# Mutating a minibinder against a Chitinophagaceae lipocalin-like protein

The target was a lipocalin-like protein from Chitinophagaceae.

Target sequence: MFLRISLYAVLLFTAVSCKRESVSNNNTEALSGTWRINYYWDQKDETSNFAAYNFMFNSGGVLMAHGSSGSTITGTWSETTTKFTINFGSDPILSDLNGEWMKTERTGTVLKLKDDNPSQDDQLHFIKN

Starting minibinder: LEERLKEGYSGASARAVRSALLVLRRMLEEAGLTEEEVEEEVVEEARRARGKPMSHREIVEDHARIVARVAARKRAAQQ

Structure prediction before any mutation:
Amino acid sequence: MFLRISLYAVLLFTAVSCKRESVSNNNTEALSGTWRINYYWDQKDETSNFAAYNFMFNSGGVLMAHGSSGSTITGTWSETTTKFTINFGSDPILSDLNGEWMKTERTGTVLKLKDDNPSQDDQLHFIKN
Amino acid sequence: LEERLKEGYSGASARAVRSALLVLRRMLEEAGLTEEEVEEEVVEEARRARGKPMSHREIVEDHARIVARVAARKRAAQQ
């Protein structure tokens, strides 16, 4: 009974991925789960400015930020082999995160980013909840 | 405008300056101002910050003060 449910869930994920590629020539696939910022450096440690937010990196490059106050802010994300791009537009708080970042670590639970100019030390780290 | 701000805010990352410009444009739209109305003041402020380590947040704060000042001056001139 549980094995049947597990196999069904795996097939559904596979079908969603295939449908997404056949419908659009878009190679941005969702990251699973919700994520939080556990480190942000921009001339100083600004991590606490983002403590209230959880992030979802959804398919089609949709980036959702959910605030503890109930707010939802939508931006975009994209990823290449070496880069991870975040865009919250002109949002008064989350625009701080905008950038074409270099990936320094990328696992199923960790996403570490740095400024792509080696003379800059900006860093942005996400960890999966 | 972006190039002049990057030259002034030389202690900030280019991504931070570019993103702060997006926020400035939103503030201008909300205040009913044009870039022309604030450009020389925002560039002068960037020049004063030359070489200082400046975060995105600090640049946005500079811009917010200038937009508020220019908007107040414009309202006063309409009386």
């Amino acid at each position: 009974m549980f094995l049947r449910i597990s196999l069904y869930a795996v097939l559904l994920f596979t079908a969603v991925s295939c449908k997404r590629e056949s419908v659009s020539n878009n190679n941005t696939e969702a990251l699973s789960g919700t994520w939080r910022i556990n480190y942000y450096w921009d001339q100083k440690d600004e991590t606490s400015n983002f403590a209230a937010y959880n992030f979802m990196f959804n398919s089609g490059g949709v980036l959702m930020a959910h605030g503890s106050s109930g707010s939802t802010i939508t931006g975009t994300w994209s990823e290449t082999t070496t880069k991870f791009t975040i865009n919250f537009g002109s949002d008064p708080i989350l625009s701080d995160l905008n950038g074409e970042w270099m990936k320094t670590e990328r696992t199923g639970t960790v996403l570490k980013l740095k400024d792509d100019n080696p003379s800059q030390d900006d860093q942005l780290h996400f960890i999966k909840n | 405008l972006e190039e002049r701000l990057k030259e002034g805010y030389s202690g900030a990352s280019a991504r931070a300056v570019r993103s702060a410009l997006l926020v400035l444009r939103r503030m201008l739209e909300e205040a009913g101002l044009t870039e022309e109305e604030v450009e020389e003041e925002v560039v002068e402020e960037a020049r004063r910050a030359r070489g200082k380590p400046m975060s995105h947040r600090e640049i946005v704060e500079d811009h917010a003060r200038i937009v508020a000042r220019v908007a107040a001056r414009k309202r006063a001139a309409q009386q």

All structures and binding effects here were computed, and none should be taken as an experimental measurement.

## The loop before helix 2 and the helix face

The first candidate combined A12S and S13N in the binder, and its complex was predicted to form far less readily than the starting one. Position 12 remained peripheral. N13 kept the serine's contacts with target Q120 and D122 and added a hydrogen bond to target D115, but binder R15 lost its salt bridge to target D42. These shifts did not clearly explain so large a drop.

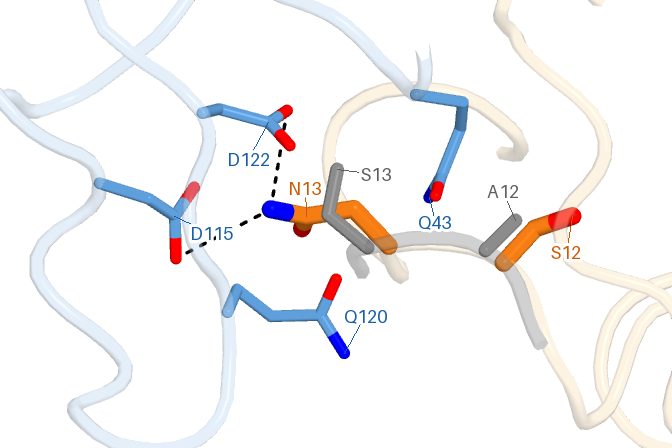
A12S and S13N near target Q43, D115, Q120 and D122, with old side chains gray, new ones orange and target residues blue. Each close-up shows one of several predicted models, with close polar atoms joined by dashes; the text follows the consensus of the predictions, so the two can differ.

With L22N and E58L in place, the target was engaged far worse in the model than by the working design, still the starting sequence. Binder L22 had rested against target G89 and S90, and E58 had paired with target K44. The candidate found no reliable placement, plausibly because it gave up both a nonpolar contact and a charge pair.

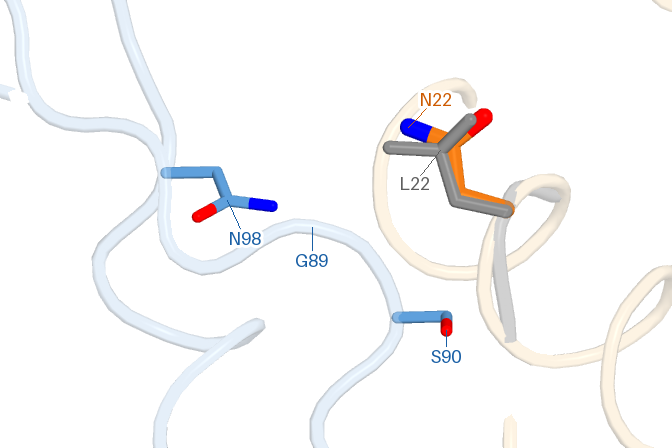
L22N, laid onto the earlier design's pose, beside target G89, S90 and N98.

The model said S13R with R15W greatly weakened the interface. Binder R15, on helix 2, had bridged target D42 and D122, hydrogen-bonded to target Y40 and the D96 and N98 backbones, and lain against target G99 and W101. R13 took over many of these contacts, while W15 lay along target N98, G99 and E100. An arginine reaching in from the loop apparently could not replace the original arrangement.

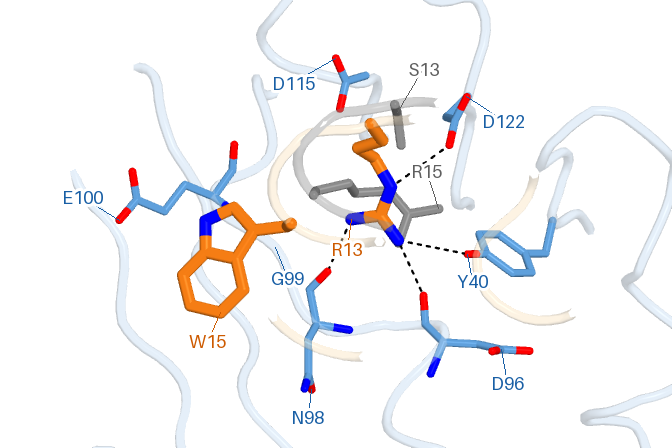
S13R and R15W among target Y40, D96, N98, G99, E100, D115 and D122.

When S19L and R26K were applied to helix 2, predicted binding fell sharply. S19 had hydrogen-bonded to target N98 and the S95 backbone, whereas leucine, having no hydroxyl, only leaned on target D96 and N98. K26 still touched target S90 but lacked arginine's bond to its backbone. Either loss could have mattered.

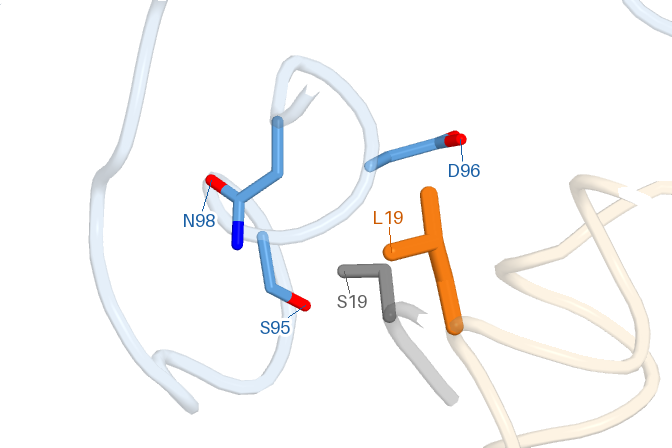
S19L beside target S95, D96 and N98.

## Helix 4 and the edge of the helix 2 contact

Were R57I tested, it would be expected to finish far behind the working design. This helix 4 arginine had formed a salt bridge with target D96, while isoleucine merely grazed target E46. A short hydrophobic side chain seemed a poor match for this acidic surface.

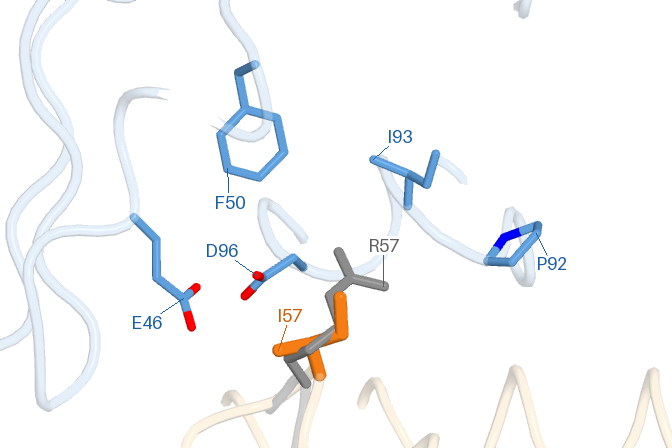
R57I with target E46, F50, P92, I93 and D96.

I'd call L22F a predicted loss for binding. Phenylalanine met the same target residues as leucine, G89 and S90, so the larger ring found no new partner. Binder H56 also lost its hydrogen bond to target S95, perhaps because the bulk altered how the binder sat.

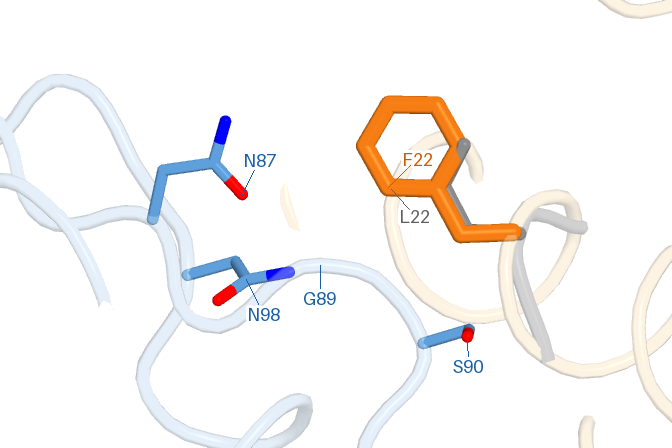
L22F beside target N87, G89, S90 and N98.

With the helix 4 mutation E58I, the complex was predicted to form much less readily. The salt bridge to target K44 disappeared, and isoleucine made no lasting contact in its place. Changed alone this time, the glutamate looked important in its own right.

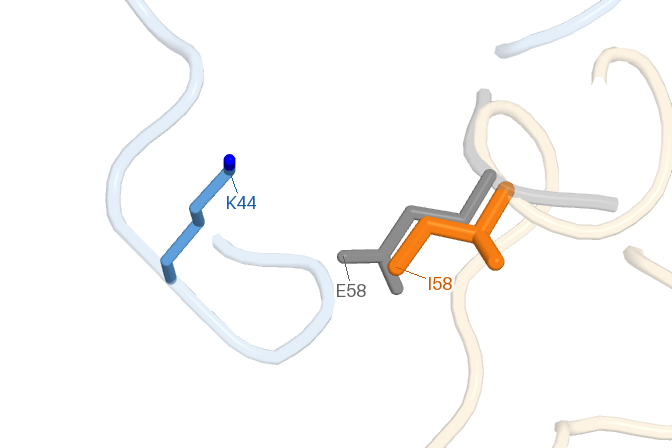
E58I opposite target K44.

## The binder loops and the center of helix 2

With G11L and A12Y in the loop before helix 2, modelled engagement was far poorer than with the working design. The backbone hydrogen bond from position 11 moved from target Q43 to Q120, which the tyrosine only brushed. Binder S13 switched from target D122 to D115, and binder R15 lost its bridge to target D42. The two bulky residues may have reshaped the loop.

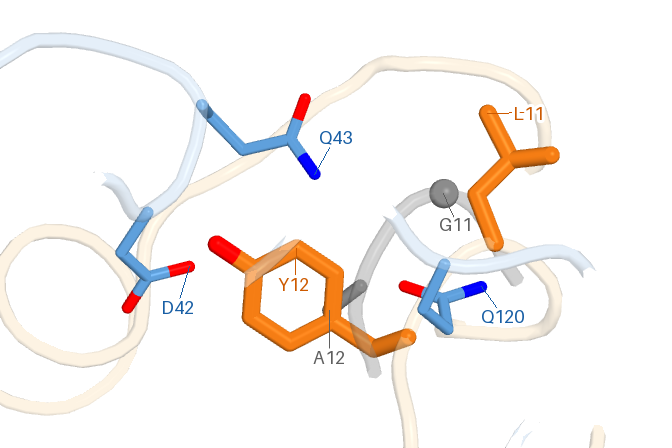
G11L and A12Y near target D42, Q43 and Q120.

According to the model, S19L with R26S severely weakened the interface. No dependable pose emerged, so new contacts could not be read. As in the earlier S19L pairing, the side chains that hydrogen-bonded to target S90, S95 and N98 were replaced together, leaving neither mutation solely to blame.

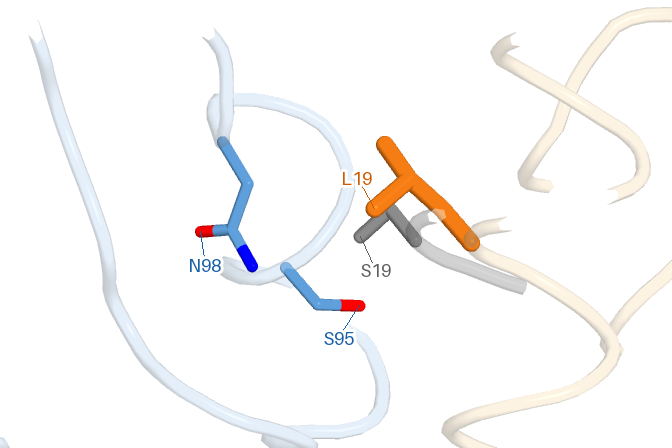
S19L with target S95 and N98.

When R15W was applied alone, computed binding dropped steeply, and the binder could not be placed with confidence. Tryptophan offered a broad flat surface, but neither the positive charge nor the several hydrogen-bond donors that presumably suited arginine to the target's aspartates and backbone carbonyls.

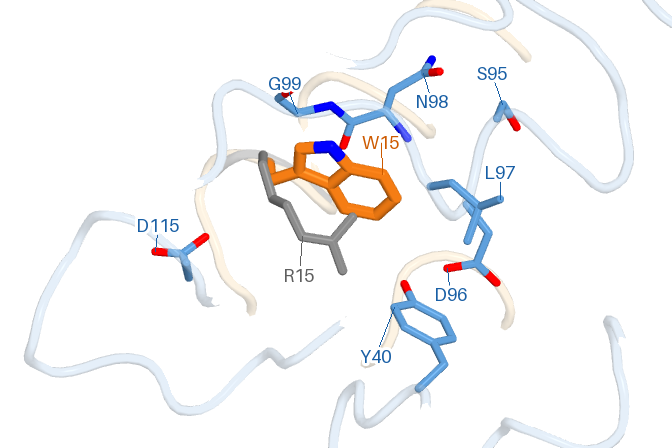
R15W, laid onto the earlier design's pose, among target Y40, D96, N98, G99 and D115.

A candidate carrying G11S and M54L was expected to come out about level with the working design. Position 11 lost its backbone bond to target Q43, while position 54, in the loop before helix 4, only skimmed the target with either residue. That bond therefore looked dispensable. Neither mutation was kept.

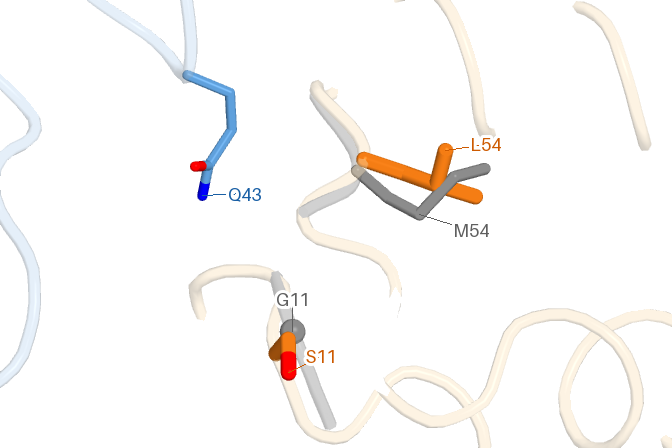
G11S and M54L around target Q43.

## Helix 1 and the length of helix 2

I'd call K6L with A16S a predicted win for binding, and the pair entered the working design. Position 6, on helix 1, had no stable target contact before or after. A16 had lightly touched target D42, and S16 brushed target D122 as well. Binder S13 traded target D122 for D115, and binder G11 and H56 each lost a hydrogen bond. A hydroxyl might have suited the acidic surroundings, but the contacts did not explain the gain or assign it to either mutation.

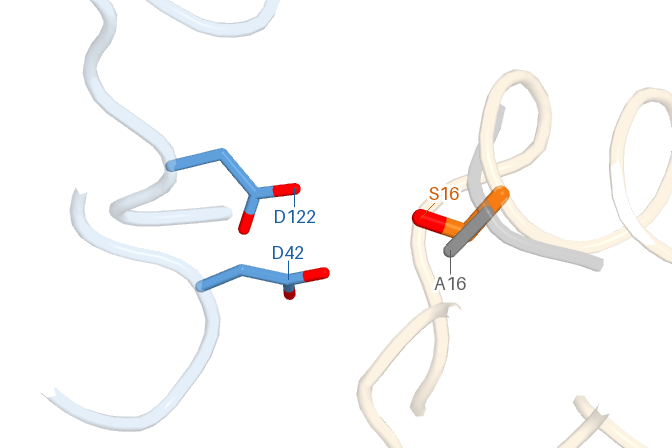
A16S near target D42 and D122.

When this new working design underwent L22F, its complex was predicted to form far less readily. The ring again lay against target G89 and S90, and now binder R26 lost its bond to the target S90 backbone. In both backgrounds phenylalanine came with a lost hydrogen bond elsewhere, suggesting that it fitted less comfortably than leucine.

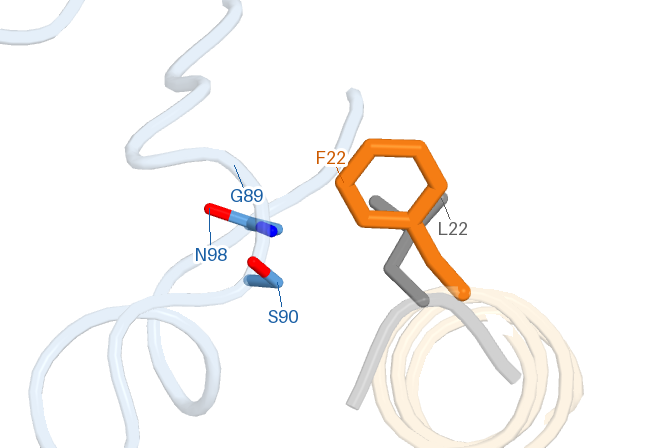
L22F with target G89, S90 and N98.

With A14E in place near the start of helix 2, the target was engaged better in the model, and the mutation was carried forward. Alanine had made no regular contact, and glutamate only grazed target N117 and Q120, so the benefit may have been indirect. Binder S16 gained a hydrogen bond to target D42, S13 returned from target D115 to D122, and R15 settled against target N98. In exchange, R15 lost its bridge to target D42, and S19 its bond to the target S95 backbone.

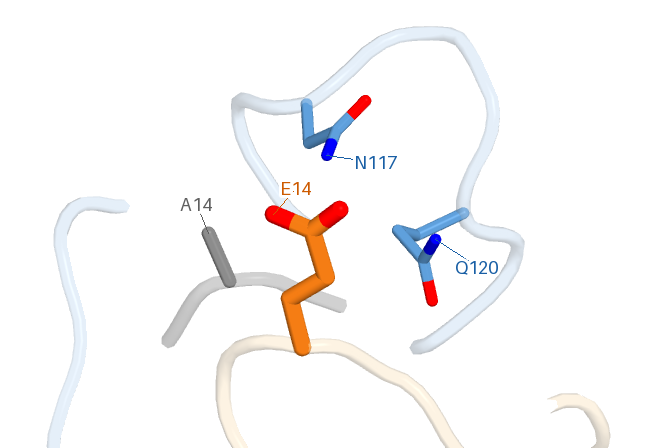
A14E beside target N117 and Q120.

The model said R15K weakened the interface. Lysine preserved contacts with target Y40, W101 and D122, but lost the bonds to the target's D96 and N98 backbones and the salt bridge that arginine by then made with target D115. Charge alone seemed insufficient without the branched guanidinium group, which could reach several acceptors at once.

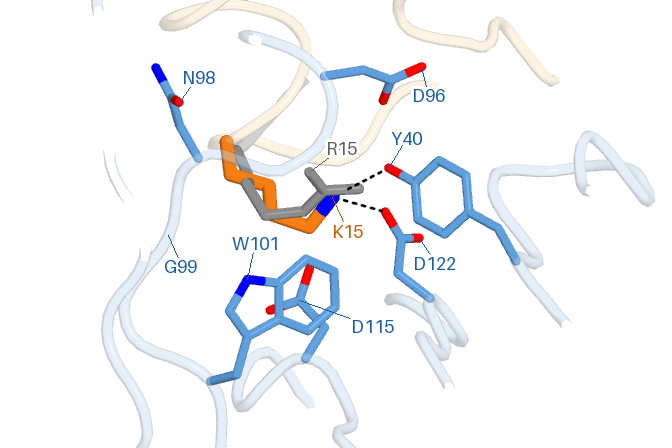
R15K among target Y40, D96, N98, G99, W101, D115 and D122.

Once R26A was applied, predicted binding went down. Arginine had hydrogen-bonded to the target S90 backbone and covered target S90 and P92, whereas alanine scarcely reached S90. Binder S19 regained bonds to target S95 and N98, but S16 lost its bond to target D42. The long side chain probably helped secure this end of the helix.

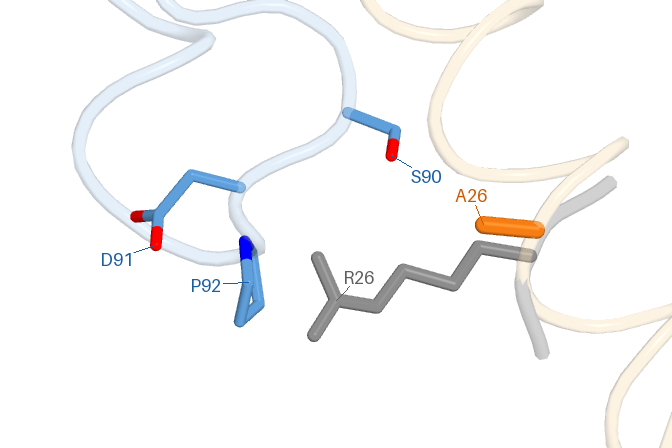
R26A opposite target S90, D91 and P92.

Put to a test, S19H would be expected to trail the working design by a wide margin. Serine now only skimmed target S95 and N98, while histidine pressed against N98 and bonded to its backbone. Meanwhile, binder R15 lost its packing against target N98 and G99, and R26 lost contact with target P92. The larger residue may have gained its contacts by displacing more valuable ones.

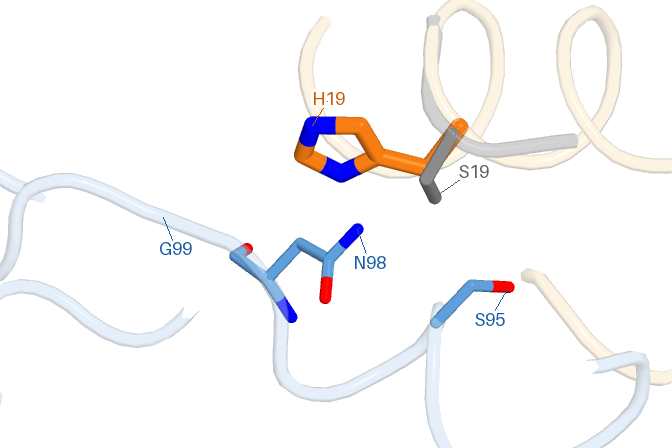
S19H beside target S95, N98 and G99.

## The whole interface

The best design carried K6L, A14E and A16S. It was predicted to bind better than the start, and its interface was modelled with confidence.

Final sequence: LEERLLEGYSGASERSVRSALLVLRRMLEEAGLTEEEVEEEVVEEARRARGKPMSHREIVEDHARIVARVAARKRAAQQ

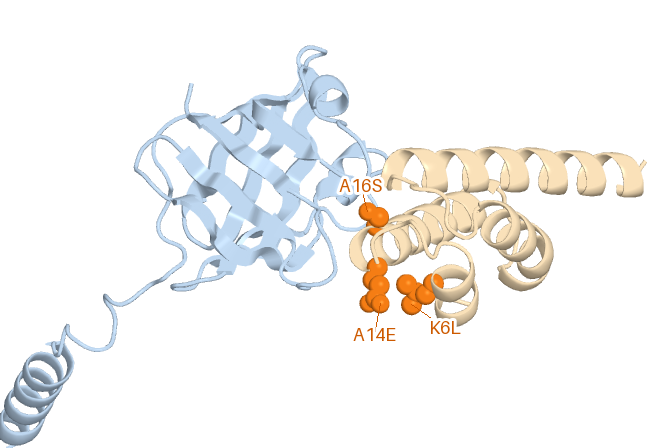
The final complex, with the target pale blue, the binder pale orange and the side chains that differ from the start as orange spheres.

The predictions favored a largely polar interface centered on binder R15, which paired with target D115 and D122, bonded to target Y40 and the D96 and N98 backbones, and rested against target W101. Serines at binder positions 13 and 16 supplied hydrogen bonds to target D122 and D42, and glutamate was preferred over alanine at the peripheral position 14. Farther along, binder L22 and V23 provided aliphatic packing against target S90 and P92, with R26 reaching the S90 backbone.

Around helix 4, the favored design kept the polar S55 and H56, neither ever varied, against target D42, E46, S95 and D96. The predictions also favored complementary charges, with binder R57 facing target D96 at first and E46 by the end, and binder E58 facing target K44. They disfavored isoleucine in place of either charge, lysine or tryptophan at 15, phenylalanine at 22, alanine at 26, and every candidate that enlarged the serine at 19.